The target was a copper chaperone from Chitinophagaceae.

Target sequence: MNILVFKTNIADAKHVKKVSPYIKEIDGIQKWNIDLHDVDKVLRVVVADDLAASYIEFVVQNAGYFCSELQD

Starting nanobody sequence: EVQLVESGGGLVQPGRSLTLSCAASGFTISTDSVGWYRQAPGKQRELVAAIDDEDIIYADSVKGRFTISRDNAKNSIYLQMNSLRPEDTALYYCARDYEESKHMETVWGQGTQVTVSS

Predicted complex (target, then binder):
Amino acid sequence: MNILVFKTNIADAKHVKKVSPYIKEIDGIQKWNIDLHDVDKVLRVVVADDLAASYIEFVVQNAGYFCSELQD
Amino acid sequence: EVQLVESGGGLVQPGRSLTLSCAASGFTISTDSVGWYRQAPGKQRELVAAIDDEDIIYADSVKGRFTISRDNAKNSIYLQMNSLRPEDTALYYCARDYEESKHMETVWGQGTQVTVSS
């Protein structure tokens, strides 16, 4: 079980609703959230297996939002 | 508990129409969106259509042919599929998100098979 963390510009609950359908296309995500109080609008994704962070970035970017992995 | 039950799939000839239904049962929980997804053998799952309280989204491959709708009184969503093509053959699922312990989790139905004979 891994947690992947991204900076985004997903700014509010309406944006969360719009990105959610695209996140559901991704196999291997157990759960996720977006911290709307964080200045970086941090997306946290819990994955069960080796899921590439770049694939999540690609999917969120195709939904129309900035998404870049944060280094720990 | 929330359950999602799809129905309306079947075997049809190209150019025909089908209507899929997705009935939710259980208590009401917060969701970001509800929608239809499909997966053909050997392919990744893809979004077909999604609806929230403001907007509707369609995949480019189905735009103009498929229509999603929602009946909140019946806690159900529908997918009207017109001008069906062999490439629409897939197992069709409905899905909705709900918030659990500060995380979004997804509830999936079992799926209903749509087969368009070529």

All structures and effects on binding described here were computed, and none was measured in an experiment.

The first mutant, D52W in the binder's CDR2, came out about level with the starting sequence in the prediction. The aspartate had rested against target K17, and the larger tryptophan reached target K18 as well. Binder I57 gained a contact with target P21, but binder D55 lost its salt bridge to target K18, so the changes may have cancelled out. The starting design remained the parent sequence.

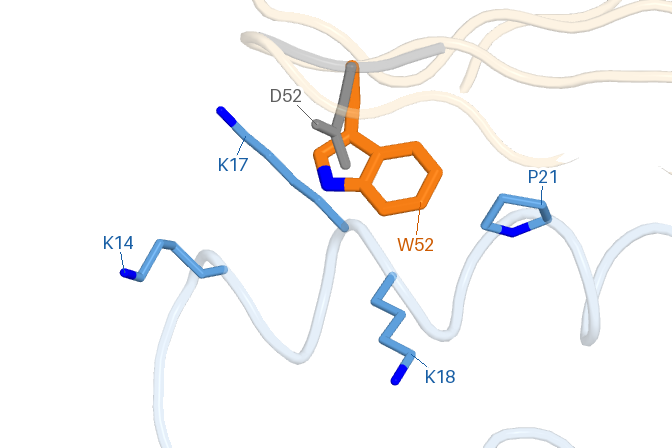
D52W beside target K14, K17, K18 and P21, with the old side chain in gray, the new one in orange and target residues in blue. Dashes in these pictures mark polar contacts in a single prediction; the discussion ignores those that don't recur across predictions.

S33V, in CDR1, was predicted to stabilize the complex. Serine had touched only target P21, whereas valine lay against both P21 and K17, and binder I57 also met the proline. A proline ring and the hydrocarbon stem of a lysine offer a nonpolar surface, which probably suited valine's methyl groups better than a hydroxyl. This mutant became the parent sequence.

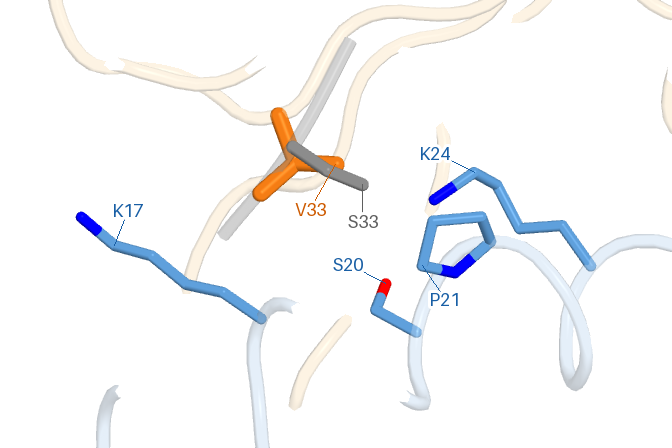
S33V with target K17, S20, P21 and K24.

T106R, in CDR3, fell far behind the parent sequence in the prediction. Threonine had sat against K24 on a target helix, and the mutant could not be placed on the target with confidence. A long, positive side chain next to a lysine might bring both crowding and repulsion, although no reliable structure showed this.

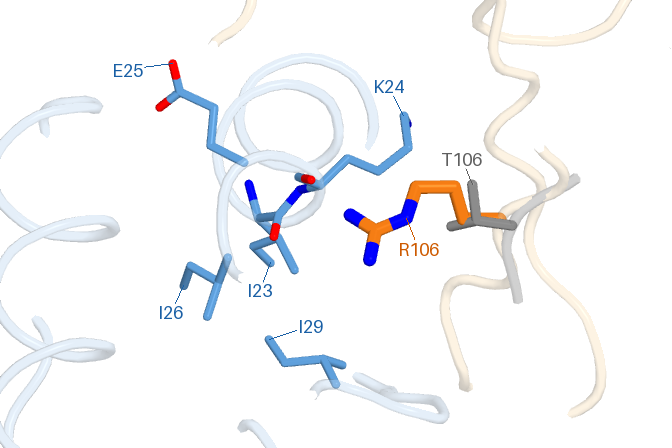
T106R laid onto the parent sequence's pose, near target I23, K24, E25, I26 and I29.

The CDR3 replacement M104G was expected to hurt binding badly. Methionine had leaned on W32 in a target strand, and their backbones had shared a hydrogen bond. The mutant gave no trustworthy arrangement of the complex. Glycine can still make backbone hydrogen bonds, so the likelier costs were lost side-chain packing and a floppier loop.

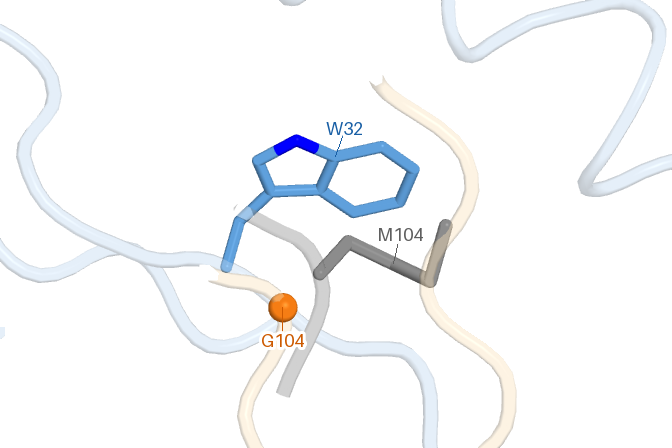
M104G next to target W32.

H103W, one position earlier in CDR3, came out ahead in the prediction. Histidine had contacted target K31 and N33 and formed a hydrogen bond to the latter. Tryptophan gave up that bond but spread across target K31, W32, N33, R44 and V46, all in strands. Elsewhere, the backbone of binder K102 gained a hydrogen bond to target N33, while binder I57 left target P21. Broader coverage of the sheet by the indole ring plausibly outweighed the losses, and W103 joined V33 in the parent sequence.

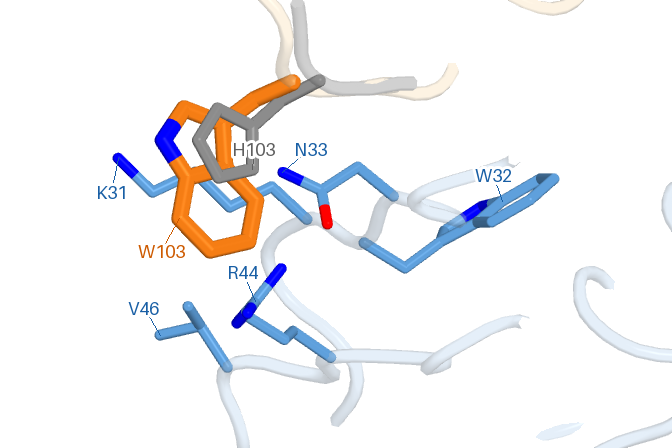
H103W with target K31, W32, N33, R44 and V46.

T106S was predicted to destabilize the complex severely. In place of threonine's contact with target K24, there was no dependable binding geometry to inspect. Serine keeps the hydroxyl and lacks only a methyl group, which suggested that the branched shape mattered, either for packing or for holding CDR3 in position.

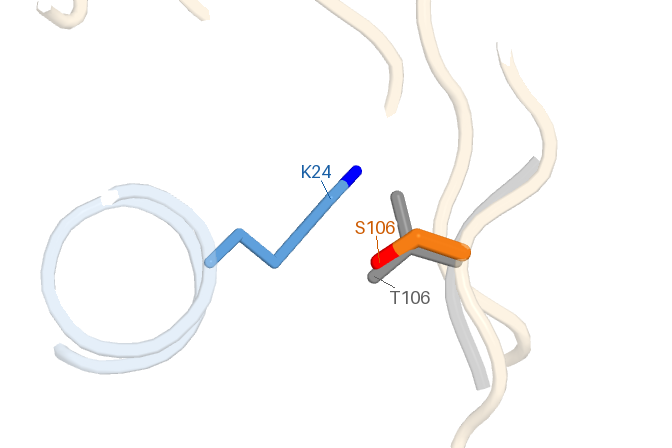
T106S beside target K24.

With D52L, predicted binding was essentially unchanged. In the parent sequence, the aspartate touched target K17 and formed a salt bridge with K18. Leucine packed against both lysines and target P21, and binder D53 added packing on target K17. However, binder E54 lost its salt bridge to target K14, and binder D55 lost both its packing and its salt bridge with target K18. Nonpolar contact seemed only to repay the lost charge pairs, and D52 stayed.

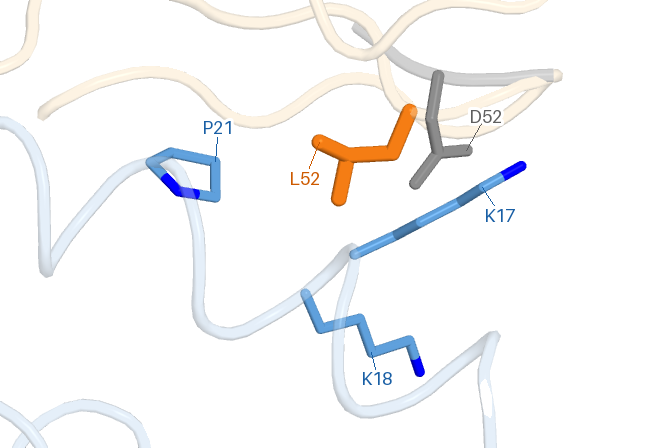
D52L with target K17, K18 and P21.

V33I came out behind in the prediction. Isoleucine reached the same target residues as valine, K17 and P21, while the salt bridge between binder D52 and target K18 disappeared. The extra carbon found no new partner and may have disturbed its neighbors, so valine was retained.

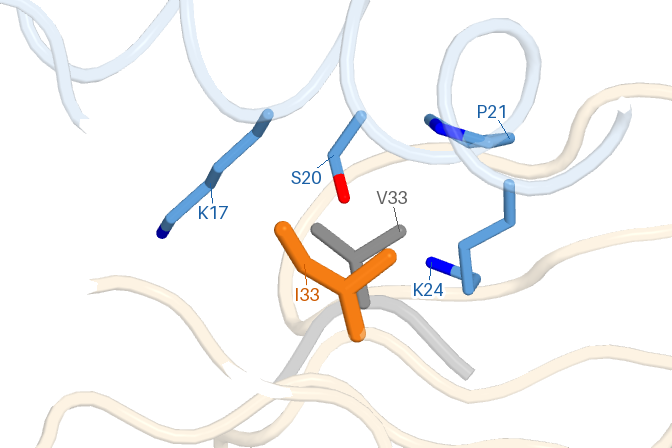
V33I near target K17, S20, P21 and K24.

M104H was expected neither to help nor to hurt appreciably. Like methionine, histidine lay against target W32 and made the backbone hydrogen bond to it. The salt bridge from binder D97 to target K24 and the backbone hydrogen bond from binder K102 to target N33 were lost, and the contacts did not explain why this cost so little. Set beside the glycine mutant, the result suggested that the position needed a side chain able to cover the target's tryptophan. The parent sequence kept methionine.

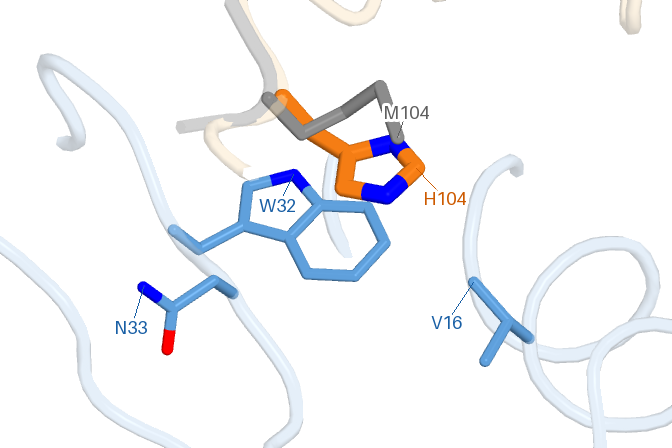
M104H with target V16, W32 and N33.

W103V was predicted to destabilize the complex. Of the strand surface that tryptophan had covered, valine reached only target K31. Binder K102 also lost its backbone hydrogen bond to target N33, and renewed contact between binder I57 and target P21 apparently did not compensate. Being hydrophobic seemed insufficient here without the reach of a large ring.

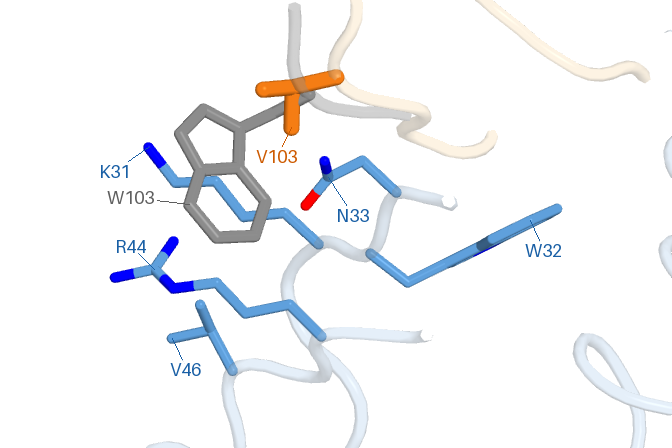
W103V alongside target K31, W32, N33, R44 and V46.

The prediction put D53F, in CDR2, far behind the parent sequence. Aspartate had formed a salt bridge with target K17, and with phenylalanine the nanobody's placement became uncertain. Losing the charge pair was one plausible cause, and difficulty accommodating the ring was another.

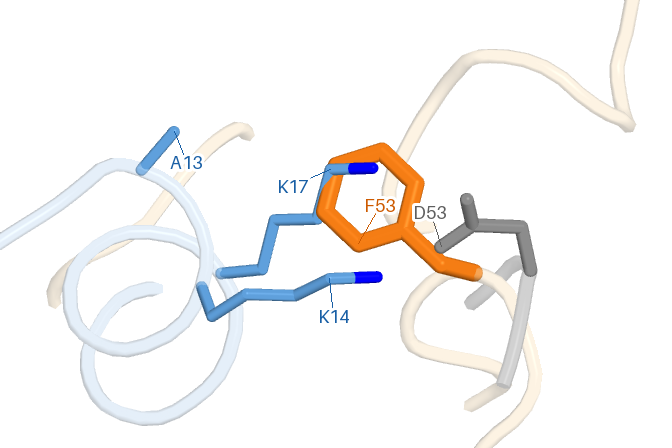
D53F laid onto the parent sequence's pose, near target A13, K14 and K17.

T106D was expected to hurt greatly. Threonine's neighbor, target K24, could in principle have paired with an aspartate, yet no convincing model of the complex emerged. That lysine already had an acidic partner in binder D97, so another carboxylate may have added repulsion while removing threonine's packing.

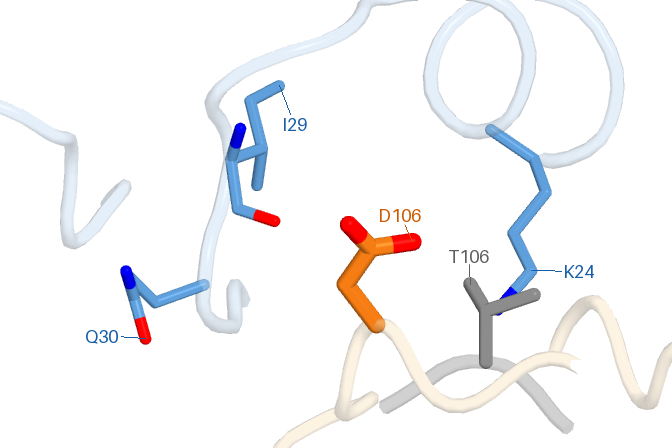
T106D with target K24, I29 and Q30.

T106Q also finished far behind in the prediction. Glutamine still rested against target K24, as threonine had, so the contacts did not account for the drop. Arginine, serine, aspartate and glutamine all lack threonine's branch at the beta carbon, and a need for that compact shape would fit each of their outcomes.

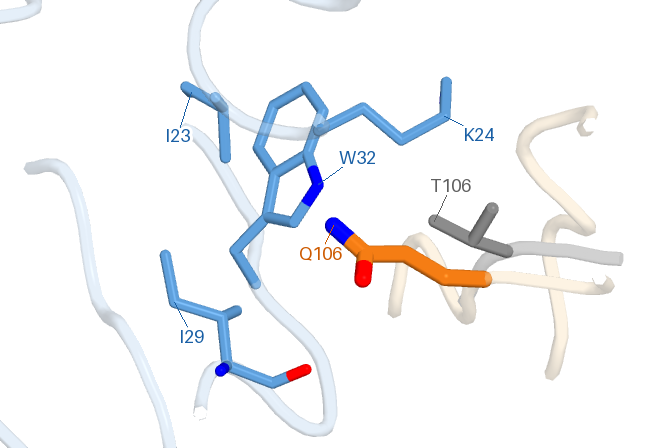
T106Q among target I23, K24, I29 and W32.

D97L, in CDR3, was predicted to destabilize the complex strongly. Aspartate had made a hydrogen bond to target S20 and a salt bridge to K24. Leucine, though similar in shape, could only pack against target P21 and K24. This spot on the helix appeared to call for a polar partner, and aspartate stayed.

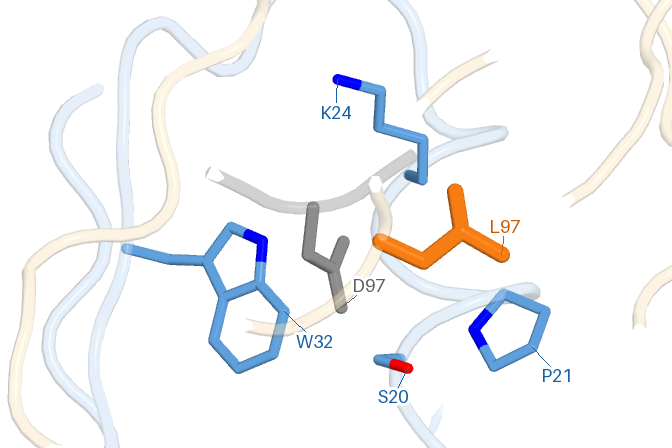
D97L with target S20, P21, K24 and W32.

V33D was expected to hurt binding. Where valine had nestled against target K17 and P21, aspartate only grazed K17, S20, P21 and K24. Target K18 also lost its salt bridge with binder D52 and its packing with binder D55. Despite the nearby lysines, position 33 seemed better served by a nonpolar fit than by a negative charge.

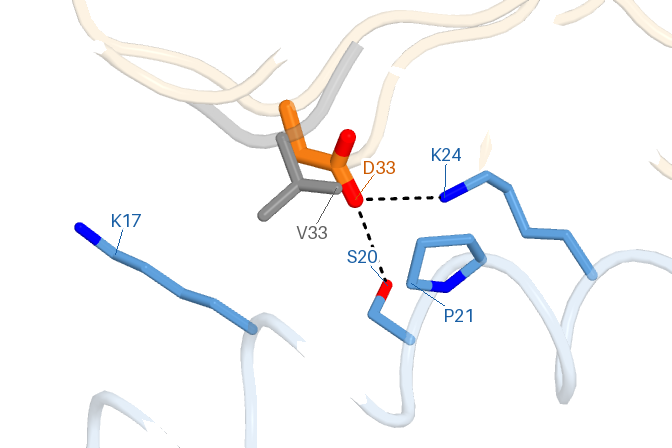
V33D near target K17, S20, P21 and K24.

A95D, at the base of CDR3, left the mutant far behind in the prediction. Alanine had been in contact with target K24, and the replacement yielded no reliable bound structure. There may have been too little room for a larger side chain, or too little water to solvate a charged one.

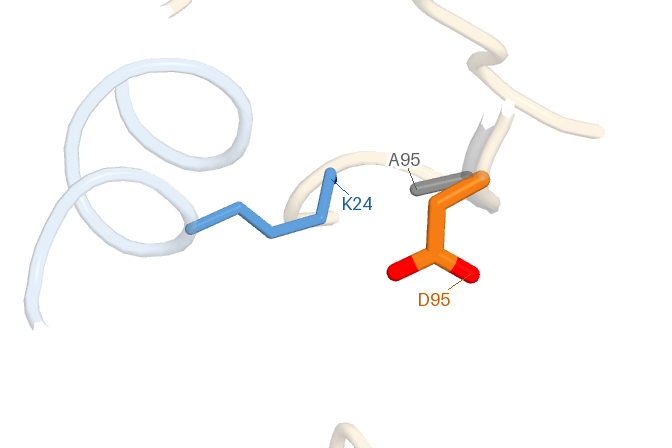
A95D next to target K24.

D52W, now made in the parent sequence carrying S33V+H103W, was predicted to stabilize the complex. Aspartate's contact with target K17 and salt bridge to K18 gave way to tryptophan packing across K17, K18 and P21, and binder I57 gained contact with that proline. Binder E54 and D55 lost their salt bridges to target K14 and K18, respectively, and D55 lost its packing there too. Unlike in the first mutant, the ring reached target P21, perhaps completing a nonpolar patch with binder V33. The two backgrounds differed at both 33 and 103, however, so neither replacement alone could be credited with the different outcome. W52 was carried forward.

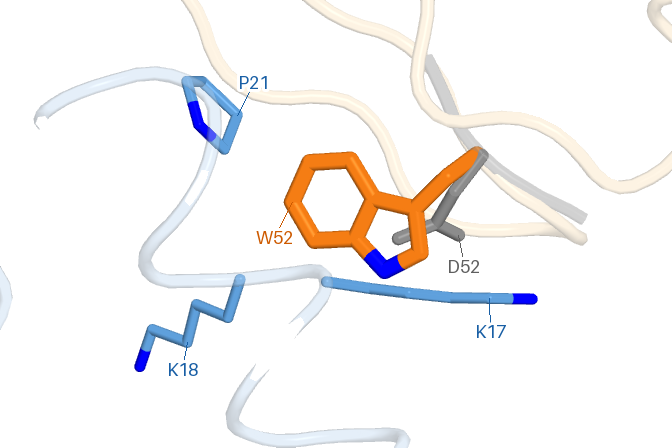
D52W with target K17, K18 and P21.

The best design of the series was S33V+D52W+H103W, which came out far ahead of the starting sequence in the prediction and had a confidently modeled interface.

Final sequence: EVQLVESGGGLVQPGRSLTLSCAASGFTISTDVVGWYRQAPGKQRELVAAIWDEDIIYADSVKGRFTISRDNAKNSIYLQMNSLRPEDTALYYCARDYEESKWMETVWGQGTQVTVSS

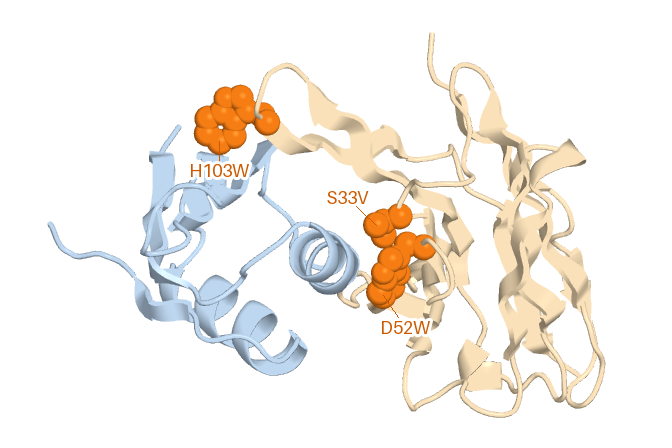
The whole final complex, with the target in pale blue, the binder in pale orange and the side chains of S33V+D52W+H103W as orange spheres.

Taken together, the predictions favored a binder that covered both the target's helix and its neighboring strands. Around target K17, K18 and P21, they preferred a compact nonpolar valine at binder position 33 and, with V33 and W103 present, a broad tryptophan at 52, where leucine brought no gain. Binder Y37, L47, A50 and I57 completed the packing around the proline. On the strands, they favored a large aromatic ring at binder position 103 and a side chain at 104, methionine or histidine, that could lie against target W32 while the backbones paired.

The predictions also favored keeping specific polar partners: binder D53 for target K17, and binder D97 for target S20 and K24. Binder R45 paired with target D27, although it was never varied. Around target K24, which binder Y37 and W108 also touched, the preferred residues were a small alanine at 95 and threonine at 106. The changes to avoid were a larger or charged residue at 33, a much smaller one at 103 or 104, a hydrophobic replacement for the aspartate at 53 or 97, a new charge at 95, and any of the tested departures from threonine at 106.